Side-chain changes in a minibinder against a protein tyrosine phosphatase

The starting design is a 75-residue minibinder that rests two helices against a protein tyrosine phosphatase from the Terrabacteria group. All structures and binding effects are computed rather than measured, and may be mistaken.

Target: MCTNEFIDIHTHILPGVDDGAGNMVQTVQMLLHAKQQGIKTIIATPHYACGAENKPVTVLLELQEQVQMEASRLNMEVQILLGNELYYSDGILKALETGEALTLAASRYILVEFSLGESYQTIYRGLGQLILAGYVPILAHAERYHCLRKKEERIKDIINLGACIQMNSASLLGGFFNREAVYNKKLVKKGLVHFIASDCHNTRHRPPKMKDIYKNLEKSINSALLKRIIMENPIKILEDKYI

Starting design: MKKKKKKSDKSYKTYLKAFFRLYKRYEKFAKKVNGKKDDNGDSSKSFSEEIEMKILERQLRALLRFLLRHLLRRR

In silico complex, binder last:
């Protein structure tokens, strides 16, 4: 394995399927940005919600292939994989069983989100149901849920239940006046974050960011811990192995 | 109740097409890395190539599961 080759497990790069890239031109612009950030593997995770106008899996597979071909045509050595960012509902388990919703890279891992104002109890119970069904849920952008803000013990309880924590890379940016960034770095230092991913949607306000965050964090975070979060844990997803 | 949906028939043909397209990608990739095998048939491919092969195989199995589930529903 080449060192400093990043895997971004949470992205909205597929053209025209959700609130991310609108077309292939925008997709390519995001891929160029990702390459500059040292990202060599991308899991495209378009939104999925039961009852919404989701693109069928077969369309997603075709788009994944088209994006991979375009990356190859432009001599980008980036691998494009597929999954979903799943909006939790009682129907998600059925959608996964029928193949209408996707796991990350066809593994046991699922990227799951809730309403940002959702109750802790609902998040805890929802994650528990997914774990009982045999999946390893990764709670997307965990720093954004109101019920988890400055509630470290709730995060520990979620981890003890069997879920993983993903934090957006941009949430770790900011100086001494950004108390959220300071607190989020503290959670990383305490080993309460398993994945850092961009959750990128465009090249302007929500761009792919990984190398810049890695360089910032290595100044204050233990090197072995940082490599585990940014490199080793994402590899476990690709290998379909438990962390 | 015996209702046949156009959606089901379209899904089956679409998944079958996706399966064969993905299988061709897998076959092409497997041929590319087979020149790296030792005399025992063991792969000399890199760690990243091994992971990519495993992911393609998992995707193929997932598509096959969808096809099988669709065929069983037609019964």
């Amino acid at each position: 394995m080449c060192t400093n080759e990043f895997i971004d497990i949470h992205t909205h790069i597929l053209p025209g399927v959700d609130d991310g890239a609108g077309n292939m031109v925008q997709t390519v612009q995001m891929l160029l940005h990702a390459k500059q950030q040292g990202i060599k593997t991308i899991i495209a995770t378009p939104h999925y919600a039961c009852g919404a106008e989701n693109k069928p899996v077969t369309v997603l597979l075709e788009l994944q292939e088209q994006v991979q071909m375009e990356a190859s045509r432009l001599n980008m050595e980036v691998q494009i994989l597929l999954g979903n960012e799943l909006y939790y509902s009682d129907g998600i388990l059925k959608a996964l069983e029928t193949g209408e919703a996707l796991t990350l890279a066809a593994s046991r891992y699922i990227l799951v989100e809730f309403s940002l104002g959702e109750s802790y109890q609902t998040i805890y119970r929802g994650l528990g149901q997914l774990i009982l069904a045999g999946y390893v849920p990764i709670l997307a952008h965990a720093e954004r849920y109101h019920c988890l803000r400055k509630k470290e013990e709730r995060i520990k309880d979620i981890i003890n239940l069997g879920a993983c924590i993903q934090m957006n890379s941009a949430s770790l940016l900011g100086g001494f006046f950004n108390r959220e960034a300071v607190y989020n770095k503290k959670l990383v230092k305490k080993g309460l974050v398993h994945f850092i991913a961009s959750d990128c949607h465009n090249t302007r306000h929500r761009p792919p960011k990984m190398k810049d965050i890695y360089k910032n964090l290595e100044k204050s975070i233990n090197s072995a811990l940082l490599k585990r979060i940014i490199m080793e844990n994402p590899i476990k997803i690709l290998e379909d192995k438990y962390i | 109740m015996k209702k046949k949906k156009k959606k089901s028939d379209k899904s089956y043909k679409t998944y079958l097409k996706a399966f064969f397209r993905l299988y061709k990608r897998y076959e092409k990739f497997a041929k590319k890395v087979n020149g790296k095998k030792d005399d025992n048939g063991d792969s000399s491919k890199s760690f990243s190539e091994e992971i990519e092969m495993k992911i393609l195989e998992r995707q193929l199995r997932a598509l096959l599961r969808f096809l099988l589930r669709h065929l069983l529903r037609r019964r």

The binder's first helix lies against target Val57, Thr58 and Glu65. Its second runs from target Ile235 and Leu238, past Leu81 and Ala106, to Thr98 and Gly99. Each candidate modifies the current lead, initially this design, and is compared with it. Changed residues always belong to the binder.

The first candidate combines Phe47Leu, Phe66Gln and Arg69Glu in the second helix. Phe47 packs against target Ile235 and Glu239, Phe66 covers Thr98 and Gly99, and Arg69 grazes Glu97 and Thr98. No effect on affinity is expected. Gln66 hydrogen-bonds to the backbone of Thr98 and Gly99, perhaps offsetting packing lost at position 47 and between binder Tyr15 and target Val57.

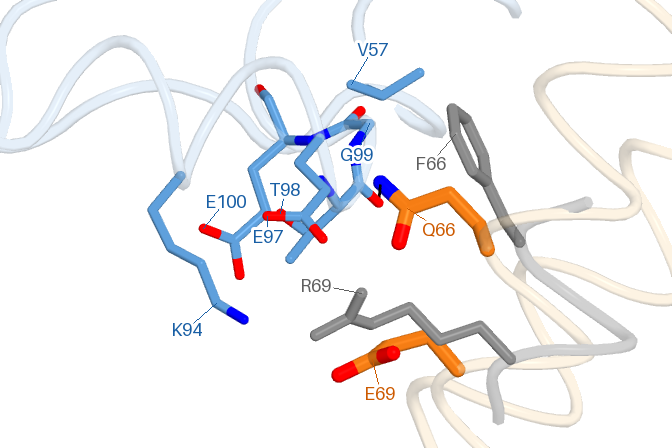
Phe66Gln and Arg69Glu near target Glu97, Thr98 and Gly99, with old side chains gray, new ones orange and target residues blue. In every panel, a dashed line is a polar contact in that particular model; the text goes by what most predictions agree on, which may be fewer bonds.

Glu52Asn and Gln59Asn shorten residues that respectively rest on target Gln79 and brush Leu61, Gln64 and Ala106. In the model, the pair appears to compromise binding severely. No reliable pose emerges, leaving the cause unclear.

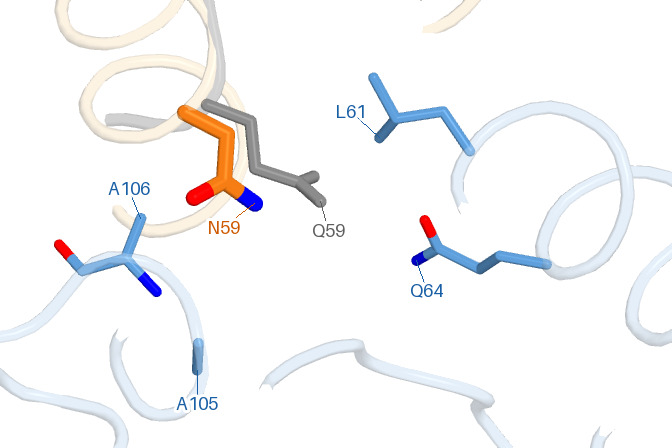
Gln59Asn overlaid on the earlier pose, near target Leu61, Gln64 and Ala106.

Phe66Ala removes the ring lying over target Thr98 and Gly99. The predicted verdict is improved binding, and this becomes the current lead. Ala66 only skims Thr98, suggesting that a small side chain lets the helix settle more comfortably here.

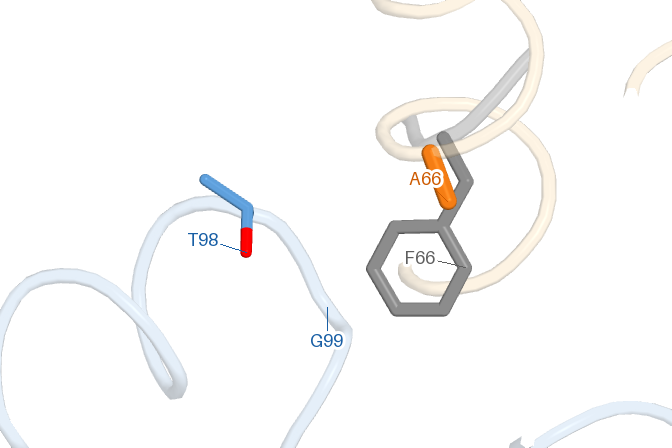
Phe66Ala beside target Thr98 and Gly99.

Arg58Tyr, Gln59Glu and Leu63Phe alter the middle of the second helix. Arg58 hydrogen-bonds to the backbone of target Ala105, Ala106 and Leu238 and lies against Asp240, Gln59 makes light contacts, and Leu63 packs against Leu61. This variant is predicted to be a much weaker binder than the current lead. It has no dependable pose. Losing the arginine's bonds is a plausible cause, though not an isolated one.

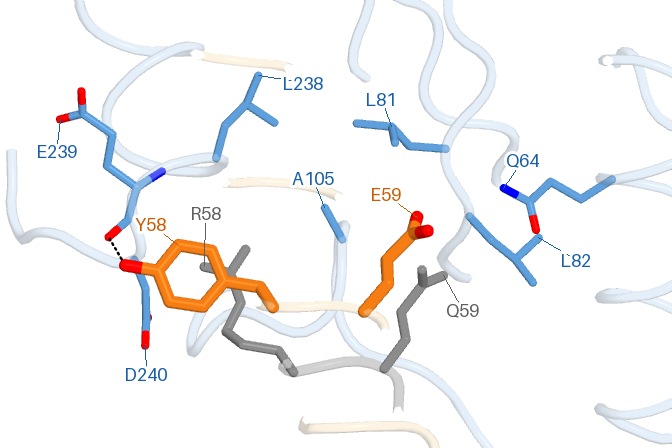
Arg58Tyr and Gln59Glu near target Gln64, Ala105, Leu238 and Asp240.

Arg58Lys with Leu63Phe keeps a positive charge at that backbone site and again enlarges the residue on target Leu61. The expected effect on affinity is strongly detrimental, with no convincing pose. Lysine may be unable to reproduce arginine's spread of hydrogen bonds, but Phe63 could also be responsible.

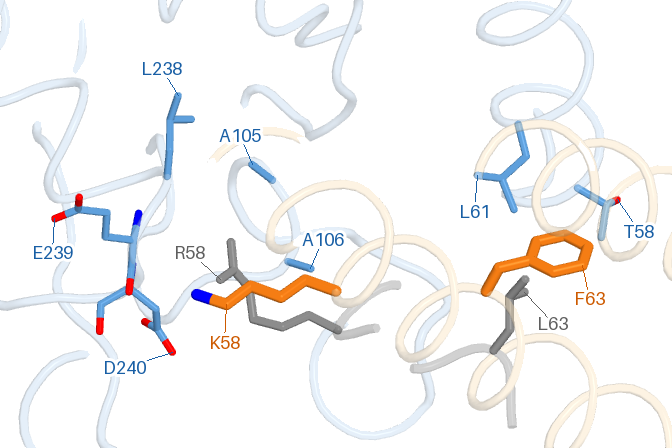
Arg58Lys and Leu63Phe near target Leu61, Ala105, Ala106 and Leu238.

Arg25Leu and Arg69Ser replace arginines that graze target Glu65 and rest on Thr98, respectively. The pair appears neutral in the prediction. Leu25 has no consistent contact and Ser69 hardly reaches Thr98, so both arginines seem dispensable.

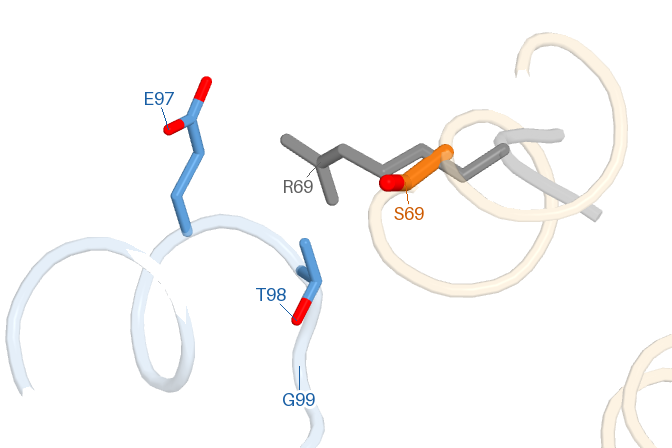
Arg69Ser beside target Glu97, Thr98 and Gly99.

Arg21His and Arg58Glu replace the first helix's salt-bridge partner for target Glu62 and Glu65, and the second helix's backbone-binding arginine. The computed verdict is sharply reduced binding, without a settled pose. Glutamate would face carbonyl oxygens and Asp240 unfavorably, and a mostly neutral histidine would probably weaken the salt bridges.

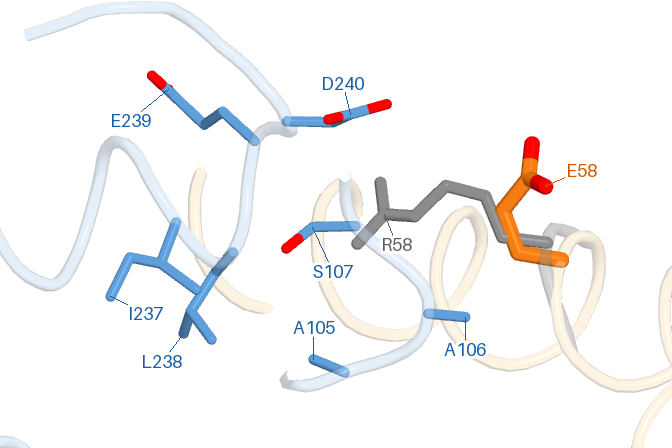
Arg58Glu overlaid on the earlier pose, near target Ala105, Ala106, Leu238 and Asp240.

Tyr15Trp enlarges a ring packed against target Thr58, while His70Arg replaces a residue with no stable contact. The variant is predicted to bind more strongly and becomes the current lead. Trp15 covers both Val57 and Thr58, and Arg70 hydrogen-bonds to the Thr98 backbone. Either the broader ring or the longer reach could account for the gain.

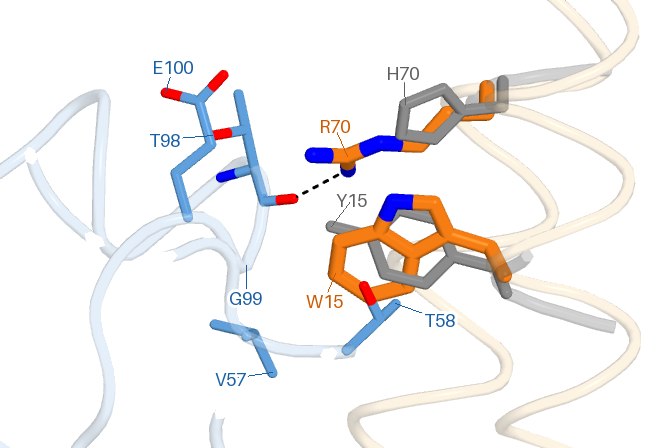
Tyr15Trp and His70Arg near target Val57, Thr58, Thr98 and Glu100.

Ala66Leu adds bulk where alanine just touches target Thr98 and Gly99. The modelled effect on affinity is highly detrimental. Leu66 packs against both residues, but binder Arg70 loses its bond to Thr98. The larger side chain probably holds the helix too far away for that bond.

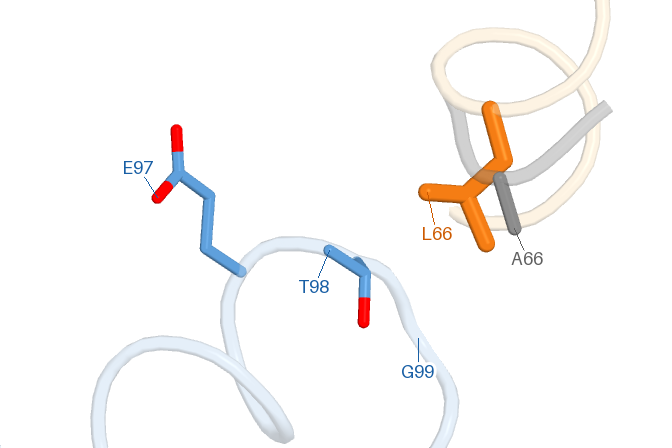
Ala66Leu beside target Glu97, Thr98 and Gly99.

Arg25Trp, Gln59Arg and Arg73Gln come together. Arg25 brushes target Gln64 and Glu65, Gln59 brushes Leu61, Gln64 and Ala106, and Arg73 sits near the similarly charged Lys94. In the model, the set appears to compromise binding badly, and no trustworthy pose remains. Crowding at position 25 or 59 is possible but unproven.

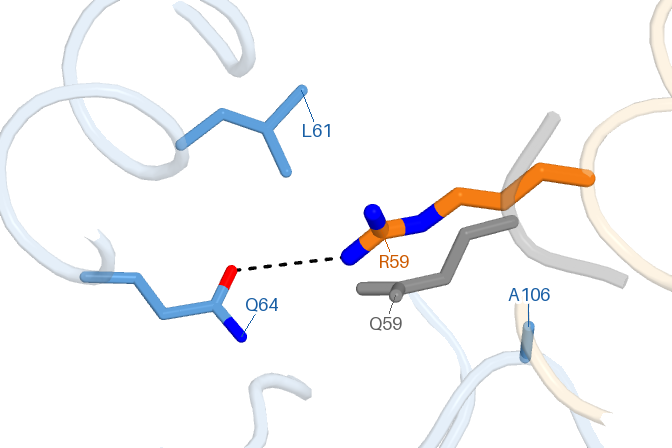
Gln59Arg near target Leu61, Gln64 and Ala106.

Ile55Tyr and Gln59Tyr put rings in place of the isoleucine on target Leu81 and Leu238 and the nearby glutamine. The predicted verdict is greatly reduced binding. Tyr55 hydrogen-bonds to target Gln64 and Tyr59 to the Leu82 backbone, but the pose shifts. Position 55 leaves Leu238, and binder Ile51 and Glu52 lose their packing against Glu239 and Gln79. The new bonds apparently cannot compensate for the displaced helix.

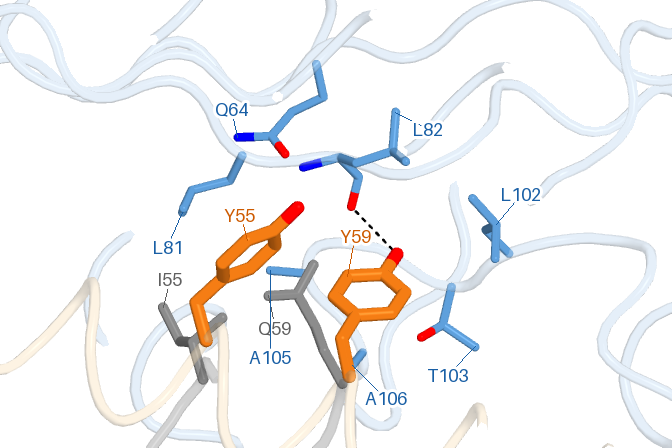
Ile55Tyr and Gln59Tyr near target Gln64, Leu81, Leu82 and Ala105.

Arg73Tyr removes the positive charge near target Lys94. The variant is predicted to bind about as well as the current lead. Tyr73 finds no lasting contact, although binder Trp15 gains one with target Gly99. Any repulsion from Lys94 seems minor.

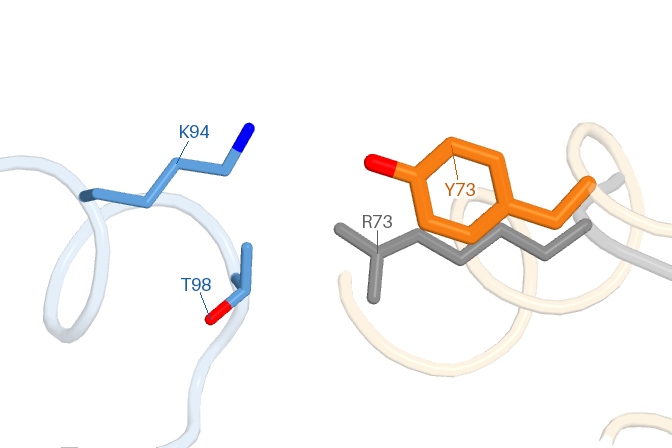
Arg73Tyr near target Lys94 and Thr98.

Arg58Ile alone replaces the side chain bonded to the backbone of target Ala105, Ala106 and Leu238. The expected effect on affinity is severely detrimental, and the model cannot place the binder reliably. Isoleucine's side chain donates no hydrogen bonds, supporting the inference that Arg58 anchors the interface.

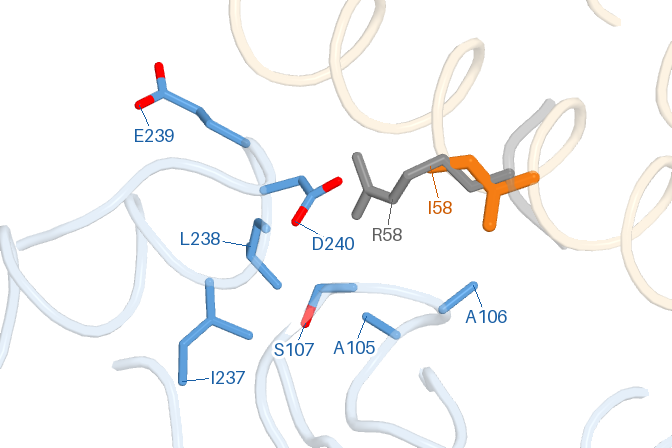
Arg58Ile overlaid on the earlier pose, near target Ala105, Ala106, Leu238 and Asp240.

Thr14Ala, Glu52Thr and Arg69Tyr replace residues that respectively pack against target Thr58, pack against Gln79 and hydrogen-bond to the Glu97 backbone. In the model, the set appears to boost binding, and it becomes the current lead. Ala14 retains only slight contact, Thr52 hydrogen-bonds to Gln79, and Tyr69 lies against Thr98. The new bond and ring packing may both help, but their contributions cannot be separated.

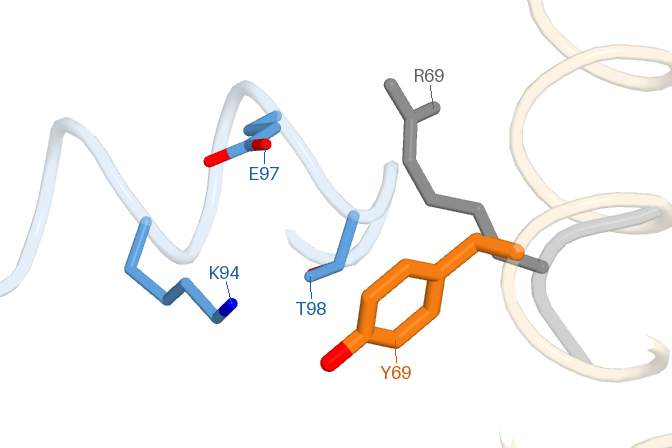
Arg69Tyr near target Lys94, Glu97 and Thr98.

Ser43Pro, in a loop, and Glu50Arg, in the second helix, change residues with no regular target contact. The computed verdict is essentially unchanged binding. Neither replacement engages the target, which probably explains the tolerance.

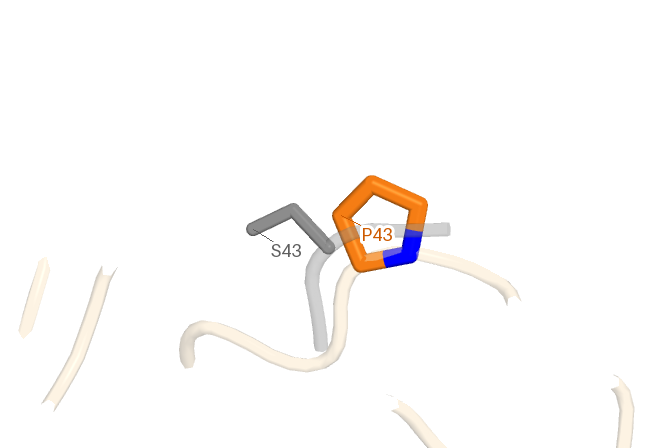
Ser43Pro, with no target residue close enough to be drawn.

Phe47Gln removes the ring on target Ile235, and Gln59His replaces the light contact with Leu61, Gln64 and Ala106. Predicted binding is about the same as for the current lead. Gln47 merely grazes Glu239, His59 packs against Ala106, and binder Arg25 gains a hydrogen bond to target Gln64. Small gains and losses may cancel.

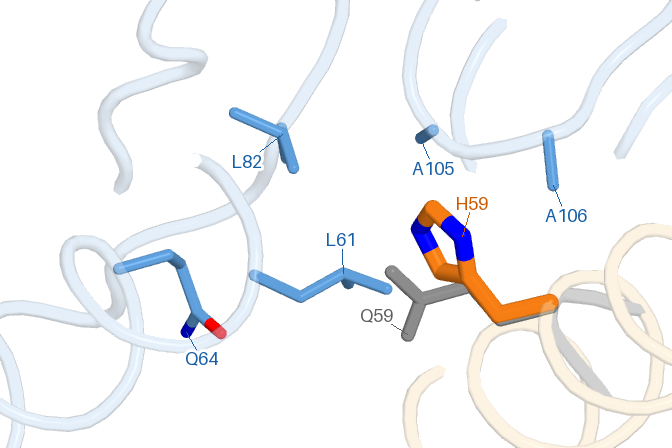
Gln59His near target Leu61, Gln64 and Ala106.

Arg21Lys, Ile55Thr and Leu63Met alter the salt bridge to target Glu65, the packing against Leu81 and Leu238, and the contact with Leu61. The expected effect on affinity is strongly detrimental. Lys21 keeps the bridge and Met63 still meets Leu61, whereas Thr55 touches Leu81 and Ala105 but not Leu238. A smaller, polar residue on this hydrophobic patch is the likeliest cause, though it is not tested alone.

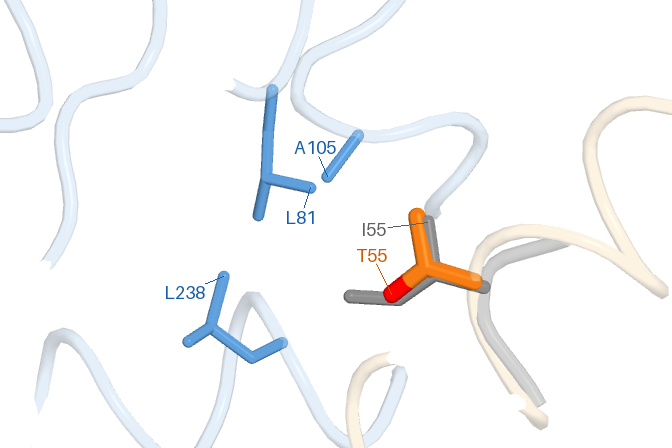
Ile55Thr near target Leu81, Ala105 and Leu238.

The best design carries Thr14Ala, Tyr15Trp, Glu52Thr, Phe66Ala, Arg69Tyr and His70Arg. It is predicted to bind far better than the starting design, with a confidently modelled interface in which binder Arg70 also forms a salt bridge with target Glu100.

Final design: MKKKKKKSDKSYKAWLKAFFRLYKRYEKFAKKVNGKKDDNGDSSKSFSEEITMKILERQLRALLRALLYRLLRRR

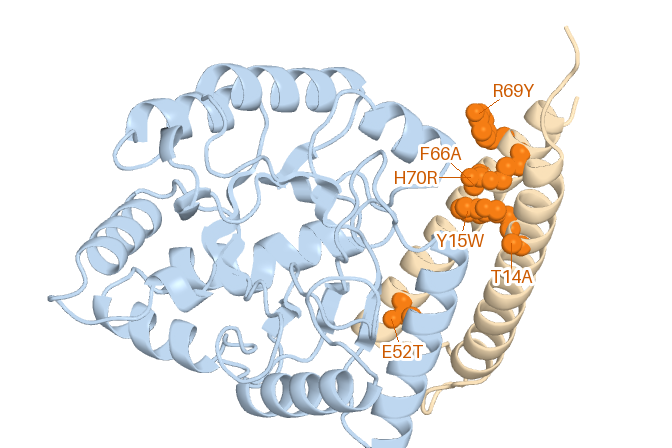
The final complex, with the target pale blue, the binder pale orange and side chains that differ from the start as orange spheres.

The predictions favor arginine at binder position 58, bonded to the target backbone at Ala105, Ala106 and Leu238, since every candidate replacing it loses a reliable pose. Around it they favor aliphatic side chains, with Ile51 and Ile55 on target Leu238 and Leu81, and Leu63 on Leu61. At target Thr98 and Gly99, they favor a small residue at position 66, leaving Arg70 within reach of the backbone.

Combined changes also support a broad ring at position 15 over target Val57 and Thr58, a positive residue at 21 facing Glu65, threonine at 52 bonding to Gln79, and tyrosine at 69 on Thr98. Positions 43, 47, 50 and 73 appear tolerant. The predictions argue against large hydrophobic residues at 66, paired tyrosines at 55 and 59, and probably a small polar residue at 55.